# A nanobody against Culicoides NATD1

The binder covers a patch near the C-terminal end of the target, the protein NATD1 from Culicoides (the sequence shown may be one domain of it). This surface combines helical residues, many of them charged, with part of a strand and a loop ending in aspartate.

Target sequence: MSSSITKLKSGITRTIFTRSQRAQFSTNGLKVIHKPEDSEFVVEFDAQKAFLKYSKKGNLIELEHTEVPEVFRGKGVGKLLAQEAFEYVVKNKLKMKIHCEYADKVFNENEAKYRKFIVD

Starting nanobody (VHH): QVQLQESGGGLVQPGGSLRLSCAASGSTSSIELMGWYRQPPGKQREWVATILRGGRTRYADSVKGRFAISRDNAKNTVYLQMNDLKPEDTAVYYCNALVGLDDSWGQGTQVTVSS

Modelled complex:
């Protein structure tokens, strides 16, 4: 189990590799999980949780609130949450309203892709 | 079947203003949203602004605070007020309407920002 483990301990080029080849070096190691029973999309890591909460009635989903704790800052987690919510809307042929500022910004950066699904 | 006609483009100096108009005709009660896109010389078309049926507006970051989209329902016309224009705003501006799942596009109007 000793592969220049600690990411800060140098060593091998790779190593970093532990660091670099694995999730510890990129946001690609973070996964969004959709929890319909709680009406949220979440990312959990090291006992911390980022989430996007929504409400849904019929075919309309309202994206209400996003919380991204400091530990996730700079890792693109809020964007991942919003994109997964948007893809859920697309896959299930829903319509959405966006109430939270963070999801709104991500929508605007991707307007052409998601514009058919937005309502006000 | 919605037809769109843009007007108001032209040549303007940096820092100047223009107002584009887009008149819609045909089955306009079916429009879900209208907006503006632009195609800079040699680049792909990019989104500028949208106004939704209920009146909510959205803007690309590059134009926020300088451009304003609005609508006159009596005239079935959408406007793009462009202030503090910059050379990088030079483009052909296209009006767009979403009807159901289908887009309708105008022919475009040239905006050139140059000293």
């Amino acid at each position: 189990m000793s592969s220049s483990i600690t990411k800060l301990k140098s060593g091998i080029t790779r190593t970093i590799f532990t660091r670099s080849q694995r999730a510890q070096f990129s946001t690609n190691g973070l996964k969004v999980i959709h929890k319909p029973e709680d009406s949220e999309f979440v990312v959990e890591f090291d006992a911390q949780k980022a989430f996007l909460k929504y409400s849904k009635k019929g075919n309309l989903i309202e994206l209400e609130h996003t919380e991204v704790p400091e530990v996730f800052r700079g890792k693109g987690v809020g964007k991942l949450l919003a994109q997964e919510a948007f893809e859920y809307v697309v896959k299930n042929k829903l319509k959405m309203k966006i109430h939270c500022e963070y999801a709104d910004k991500v929508f605007n950066e991707n307007e052409a892709k998601y514009r058919k699904f937005i309502v006000d | 079947q919605v037809q769109l006609q843009e007007s108001g483009g032209g040549l303007v100096q940096p820092g100047g203003s223009l107002r584009l108009s887009c008149a819609a005709s045909g089955s306009t009660s079916s429009i879900e949203l209208m907006g503006w896109y632009r195609q800079p010389p040699g680049k792909q078309r990019e989104w500028v602004a949208t106004i939704l049926r209920g009146g909510r507006t959205r803007y690309a970051d590059s134009v926020k605070g300088r451009f304003a989209i609005s609508r006159d329902n009596a005239k079935n016309t959408v406007y793009l007020q462009m202030n503090d224009l910059k050379p990088e705003d030079t483009a052909v501006y296209y009006c767009n309407a979403l009807v159901g799942l289908d887009d309708s596009w105008g022919q475009g109007t040239q905006v050139t920002v140059s000293s």

Numbering runs sequentially along each chain and follows no antibody scheme. All structures and binding outcomes here are computed predictions; none was measured.

At the start, the binder's CDR2 loop meets target Asp104, Ile118 and Asp120, while CDR3 meets target Arg115 and Lys116. Framework residues Tyr37 and Trp47 lie against target Glu111. Each trial mutates the baseline, meaning the best binder so far, and its mutations are carried forward only if they improve on it.

## CDR loops around the target's tail

Trial 1. In CDR3, Leu98 rests against target Lys116. What happens with tyrosine in place of Leu98?

Result: The variant is far less likely to bind, by the model. No reliable pose emerges, perhaps because the aromatic ring is too bulky for the space leucine fills.

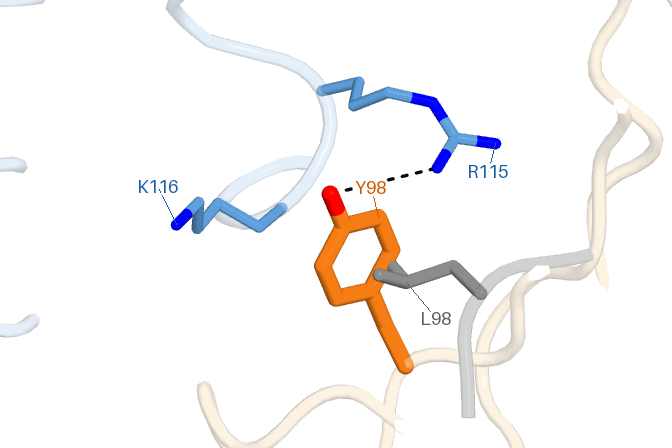
Tyrosine (orange) in place of Leu98 (gray), with target Arg115 and Lys116 (blue). Only one of the repeated predictions is pictured each time, with dashes for its possible hydrogen bonds; a bond that most other predictions lack is treated as absent in the text.

Trial 2. In CDR2, the backbone of Gly54 hydrogen-bonds to target Asp120. How does arginine in place of Gly54 fare?

Result: By the model, this design is more likely to bind, and it becomes the baseline. Arg54 keeps the backbone bond and also presses against Asp120. The added contact and a positive charge near an acidic residue plausibly both help.

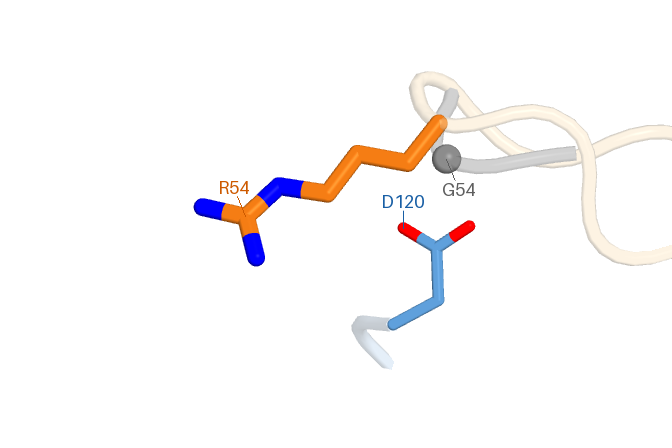
Arginine in place of Gly54, with target Asp120.

Trial 3. Leu33 in CDR1 grazes target Arg115, and Arg53 in CDR2 grazes target Asp120. What follows from tyrosine in place of Leu33 and glycine in place of Arg53?

Result: Binding becomes much less likely, and the model cannot place the binder with confidence. Such faint contacts do not explain the loss, and neither mutation can be singled out.

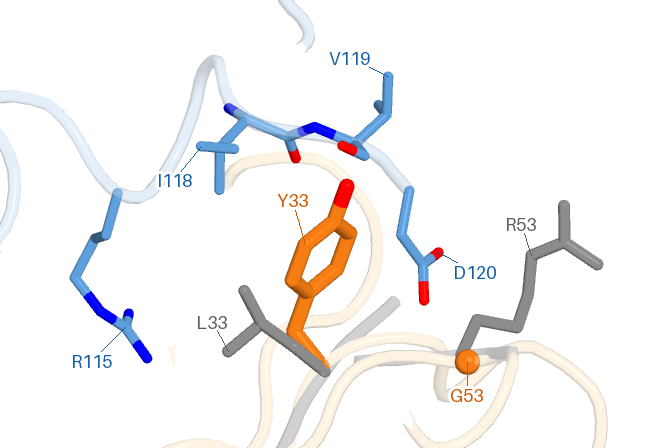
Tyrosine in place of Leu33 and glycine in place of Arg53, overlaid on the baseline pose, with target Arg115, Ile118 and Asp120.

Trial 4. Leu98 lies against target Lys116, to which the backbone of Leu101 hydrogen-bonds. What about isoleucine in place of Leu98 with valine in place of Leu101?

Result: The model finds binding about as likely as before, so both leucines stay. Ile98 contacts target Arg115 and Lys116, and Val101 keeps the backbone bond. Similar aliphatic side chains seem able to do the same job.

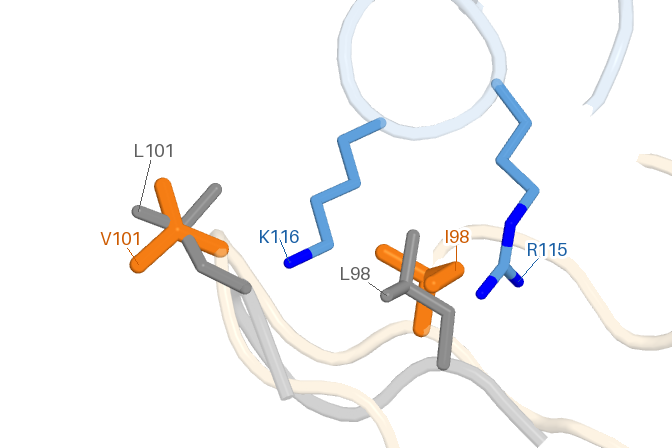
Isoleucine in place of Leu98 and valine in place of Leu101, with target Arg115 and Lys116.

Trial 5. Leu52 in CDR2 sits against target Ile118 and Asp120. What does lysine in place of Leu52 do?

Result: It leaves the design far less likely to bind, by the model, with no dependable pose. Despite the nearby aspartate, confining a charged group beside nonpolar Ile118 may be costly.

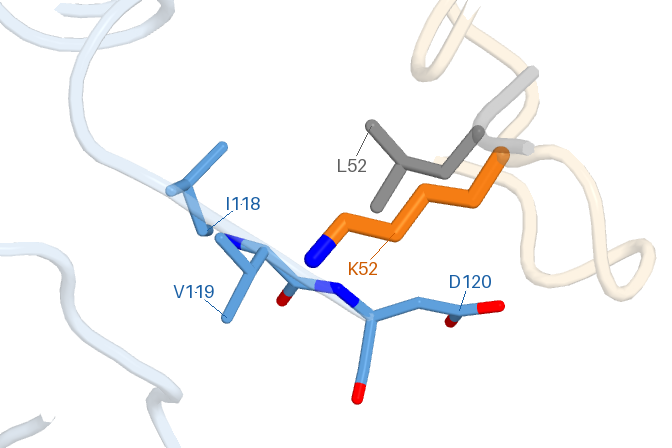
Lysine in place of Leu52, with target Ile118, Val119 and Asp120.

## Salt bridges to the helical surface

Trial 6. Arg56 in CDR2 forms a salt bridge with target Asp104, and meets target Asp120 through packing and a backbone hydrogen bond. How does proline in place of Arg56 compare?

Result: Predicted binding is less likely, and the pose is uncertain. Proline has neither a positive charge nor a backbone NH, so it probably cannot reproduce those interactions.

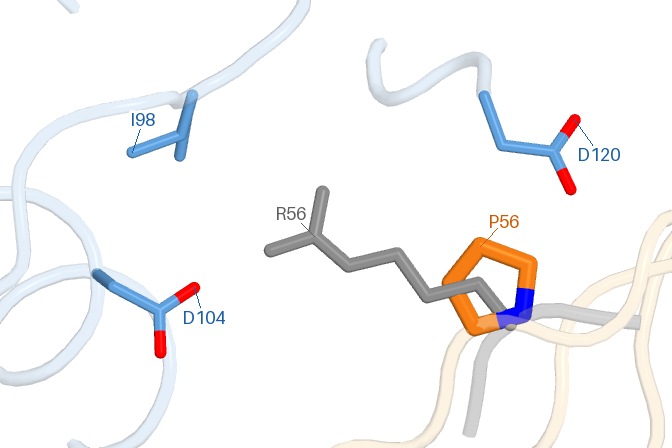
Proline in place of Arg56, with target Ile98, Asp104 and Asp120.

Trial 7. Arg53 brushes target Asp120, while Asp103 in CDR3 forms a salt bridge with target Arg115. What comes of lysine in place of Arg53 and leucine in place of Asp103?

Result: The model rates this variant much less likely to bind and settles on no pose. Losing the salt bridge is a reasonable explanation, though the two mutations are not separated here.

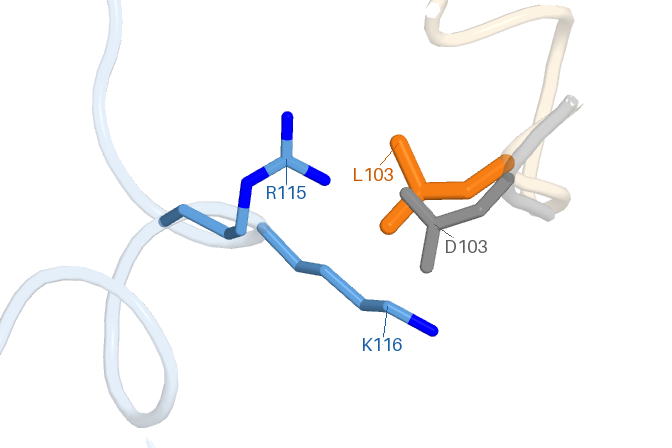
Leucine in place of Asp103, overlaid on the baseline pose, with target Arg115 and Lys116.

## CDR2 beside target Ile118 and Asp120

Trial 8. Leu52 contacts target Ile118 and Asp120. What is the effect of arginine in place of Leu52?

Result: The design is less likely to bind, by the model, and lacks a trustworthy pose. As with lysine, a long, charged side chain seems hard to accommodate.

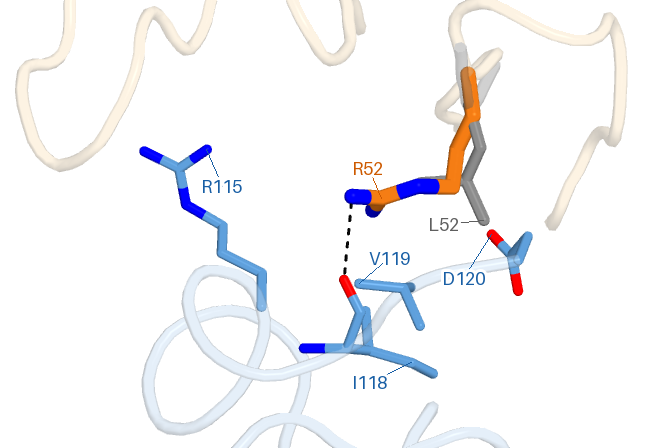
Arginine in place of Leu52, with target Arg115, Ile118 and Asp120.

Trial 9. Arg53 scarcely reaches target Asp120, whereas Arg54 leans on it and adds a backbone hydrogen bond. What happens with histidine in place of Arg53 and asparagine in place of Arg54?

Result: Binding is far less likely in the model, which offers no reliable arrangement. Removing two positive charges near Asp120 may be responsible, with each mutation's share unknown.

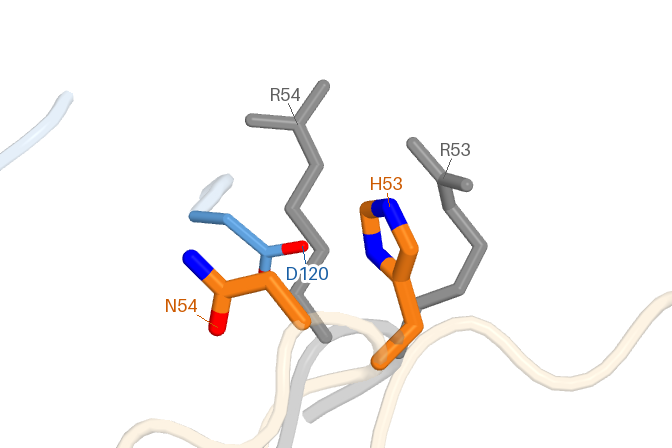
Histidine in place of Arg53 and asparagine in place of Arg54, with target Asp120.

Trial 10. How does the design respond to proline in place of Leu52, the leucine lying against target Ile118 and Asp120?

Result: It is less likely to bind, by the model. Pro52 contacts Asp120 but loses Ile118. Binder Arg54 and Arg56 lose their backbone bonds to Asp120, and Arg54 its packing too. Binder Arg58 gains a salt bridge to Asp120, and Tyr37 and Leu101 gain packing, apparently too little to compensate. Proline's rigid ring may distort the loop.

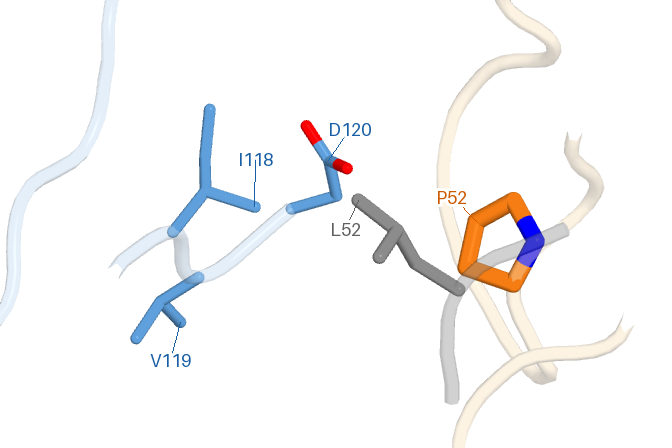
Proline in place of Leu52, with target Ile118, Val119 and Asp120.

Trial 11. At the same contact with target Ile118 and Asp120, what does asparagine in place of Leu52 bring?

Result: The model makes binding much less likely and yields no convincing pose. Asparagine is close to leucine in shape, which suggests that its polarity is the difficulty.

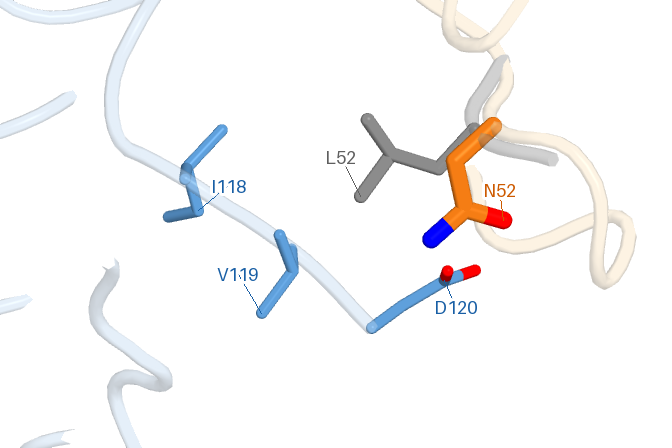
Asparagine in place of Leu52, overlaid on the baseline pose, with target Ile118, Val119 and Asp120.

Trial 12. In the baseline, Gly55 only skims target Asp120. What about arginine in place of Gly55?

Result: This variant is less likely to bind, by the model. Arg55 still hardly meets Asp120, and binder Leu52 gains contact with target Val119. The contacts do not explain the decline; the turn may prefer glycine's flexibility.

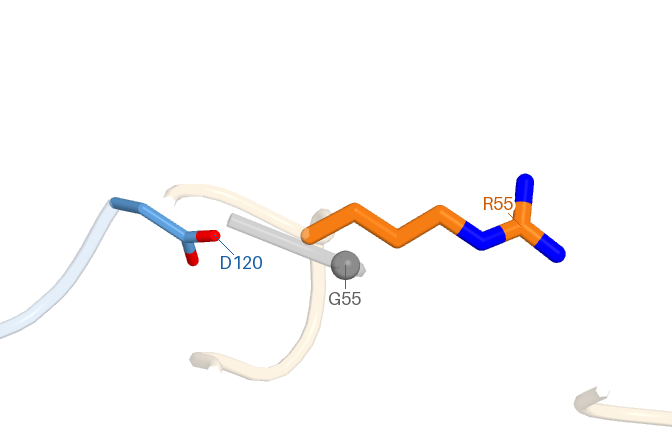
Arginine in place of Gly55, with target Asp120.

Trial 13. Leu52 still rests on target Ile118 and Asp120. How does glycine in place of Leu52 fare?

Result: The model judges it more likely to bind, so Gly52 joins Arg54 in the baseline. Gly52 itself only grazes Asp120, but binder Arg53 gains a backbone bond to that residue. In CDR3, Leu101 now lies against target Lys116, and Asp103 gains a salt bridge to it. Removing the side chain may let both loops settle more closely.

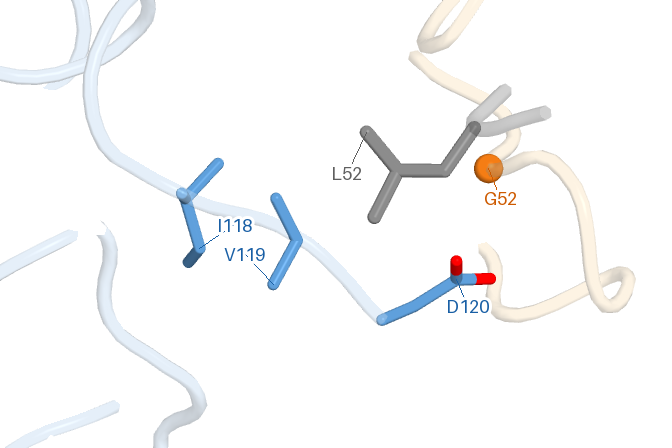
Glycine in place of Leu52, with target Ile118, Val119 and Asp120.

## CDR3 and its neighbouring loops

Trial 14. Leu98 leans on target Lys116. What follows from glutamate in place of Leu98?

Result: By the model, binding is far less likely, with no dependable pose. Although lysine's tip is positive, its stem is hydrocarbon, and this position probably needs a nonpolar partner for that stem.

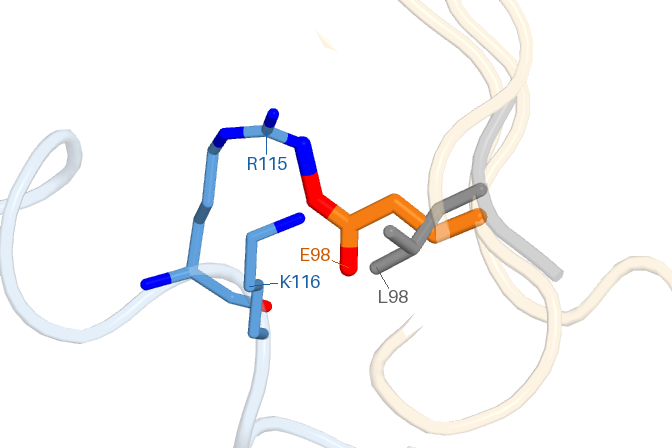
Glutamate in place of Leu98, with target Arg115 and Lys116.

Trial 15. Asn96 in CDR3 hydrogen-bonds to target Arg115, and Leu98 contacts target Lys116. What happens with aspartate in place of Asn96 and tyrosine in place of Leu98?

Result: The pair is much less likely to bind in the model, and its placement is uncertain. Tyr98 alone caused a large drop in trial 1 and could account for this one, leaving the effect of Asp96 unknown.

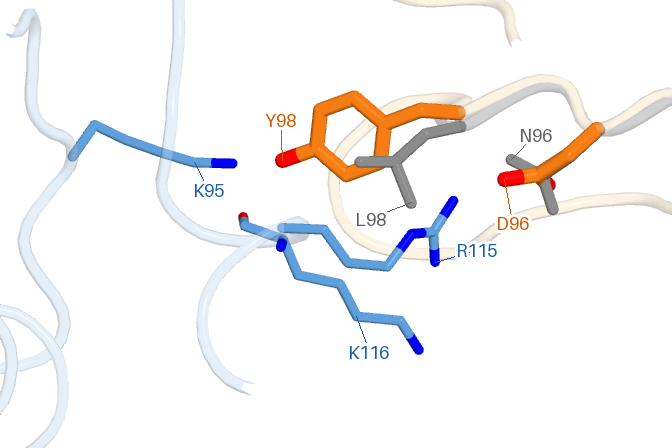
Aspartate in place of Asn96 and tyrosine in place of Leu98, overlaid on the baseline pose, with target Lys95, Arg115 and Lys116.

Trial 16. The backbone of Arg53 bonds to target Asp120, and Gly100 in CDR3 brushes target Lys95. How do lysine in place of Arg53 and serine in place of Gly100 compare?

Result: The predicted likelihood of binding is essentially unchanged, and the baseline stands. Lys53 keeps the backbone bond and the charge, while Ser100 stays peripheral. This tolerance points toward Leu103 as the trouble in trial 7.

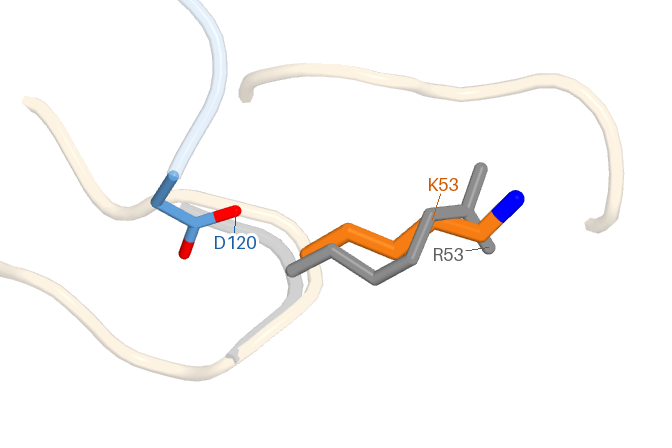
Lysine in place of Arg53, with target Asp120.

Trial 17. Leu33 lightly touches target Arg115 and Ile118, while Leu101 meets target Lys116 through packing and a backbone bond. What comes of isoleucine in place of Leu33 and aspartate in place of Leu101?

Result: The design is more likely to bind, by the model, and both mutations enter the baseline. Ile33 keeps the light contacts and also brushes target Asp120. Asp101 retains the backbone bond without the packing. Binder Arg58 gains packing and a salt bridge with Asp120, as binder residues 53 to 55 lose backbone bonds to it. A negative charge near Lys116 may help, but neither mutation is tested alone.

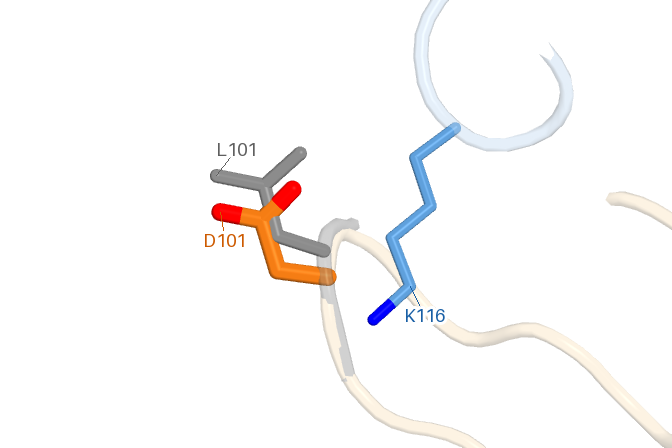
Aspartate in place of Leu101, with target Lys116.

Trial 18. Arg54 lies against target Asp120, near the like charge of target Lys97, and Leu98 contacts target Lys116. What about tyrosine in place of Arg54 with phenylalanine in place of Leu98?

Result: Modelled binding becomes far less likely, and no reliable pose remains. Any relief of repulsion seems outweighed, whether by the ring at position 98, the loss of Arg54 or both.

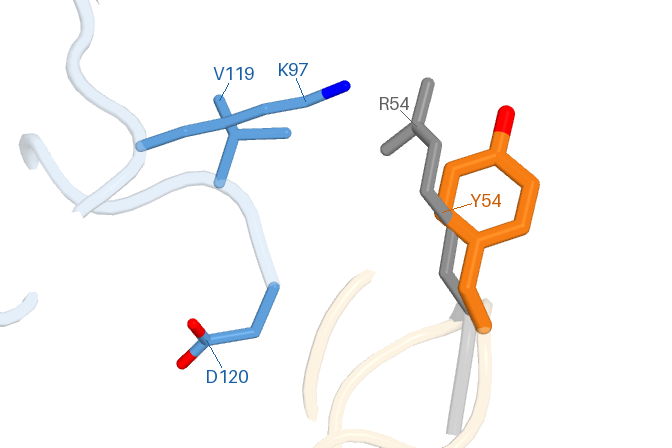
Tyrosine in place of Arg54, overlaid on the baseline pose, with target Lys97, Val119 and Asp120.

## The whole interface

The best design comes from trial 17 and carries Ile33, Gly52, Arg54 and Asp101. By the model, it is far more likely to bind than the starting nanobody, and its interface is predicted with confidence.

Final sequence: QVQLQESGGGLVQPGGSLRLSCAASGSTSSIEIMGWYRQPPGKQREWVATIGRRGRTRYADSVKGRFAISRDNAKNTVYLQMNDLKPEDTAVYYCNALVGDDDSWGQGTQVTVSS

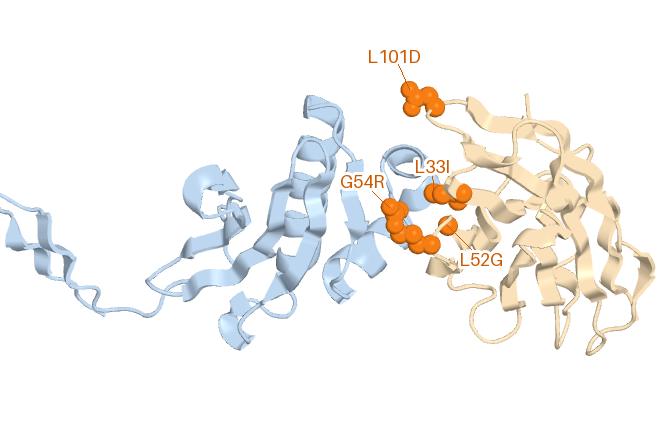
The final complex, with the target pale blue, the binder pale orange and side chains that differ from the start as orange spheres.

The predictions favor a positive CDR2 facing target Asp104 and Asp120. Binder Arg56 and Arg58 supply the salt bridges, and Arg54 adds packing. Glycine is preferred at position 52, where lysine, arginine, asparagine and proline all fall below leucine. Arginine at 55 and proline at 56 are also disfavored.

In CDR3, the predictions favor acidic and polar partners for target Arg115 and Lys116: Asp103 for salt bridges, Asn96 for a hydrogen bond and, in company with Ile33, Asp101. Binder position 98 appears to need a medium aliphatic side chain, with aromatic rings and glutamate best avoided. Framework Tyr37 and Trp47 cover the helical surface around target Glu111, although they, like Arg58, are never varied and their importance is inferred from contacts alone.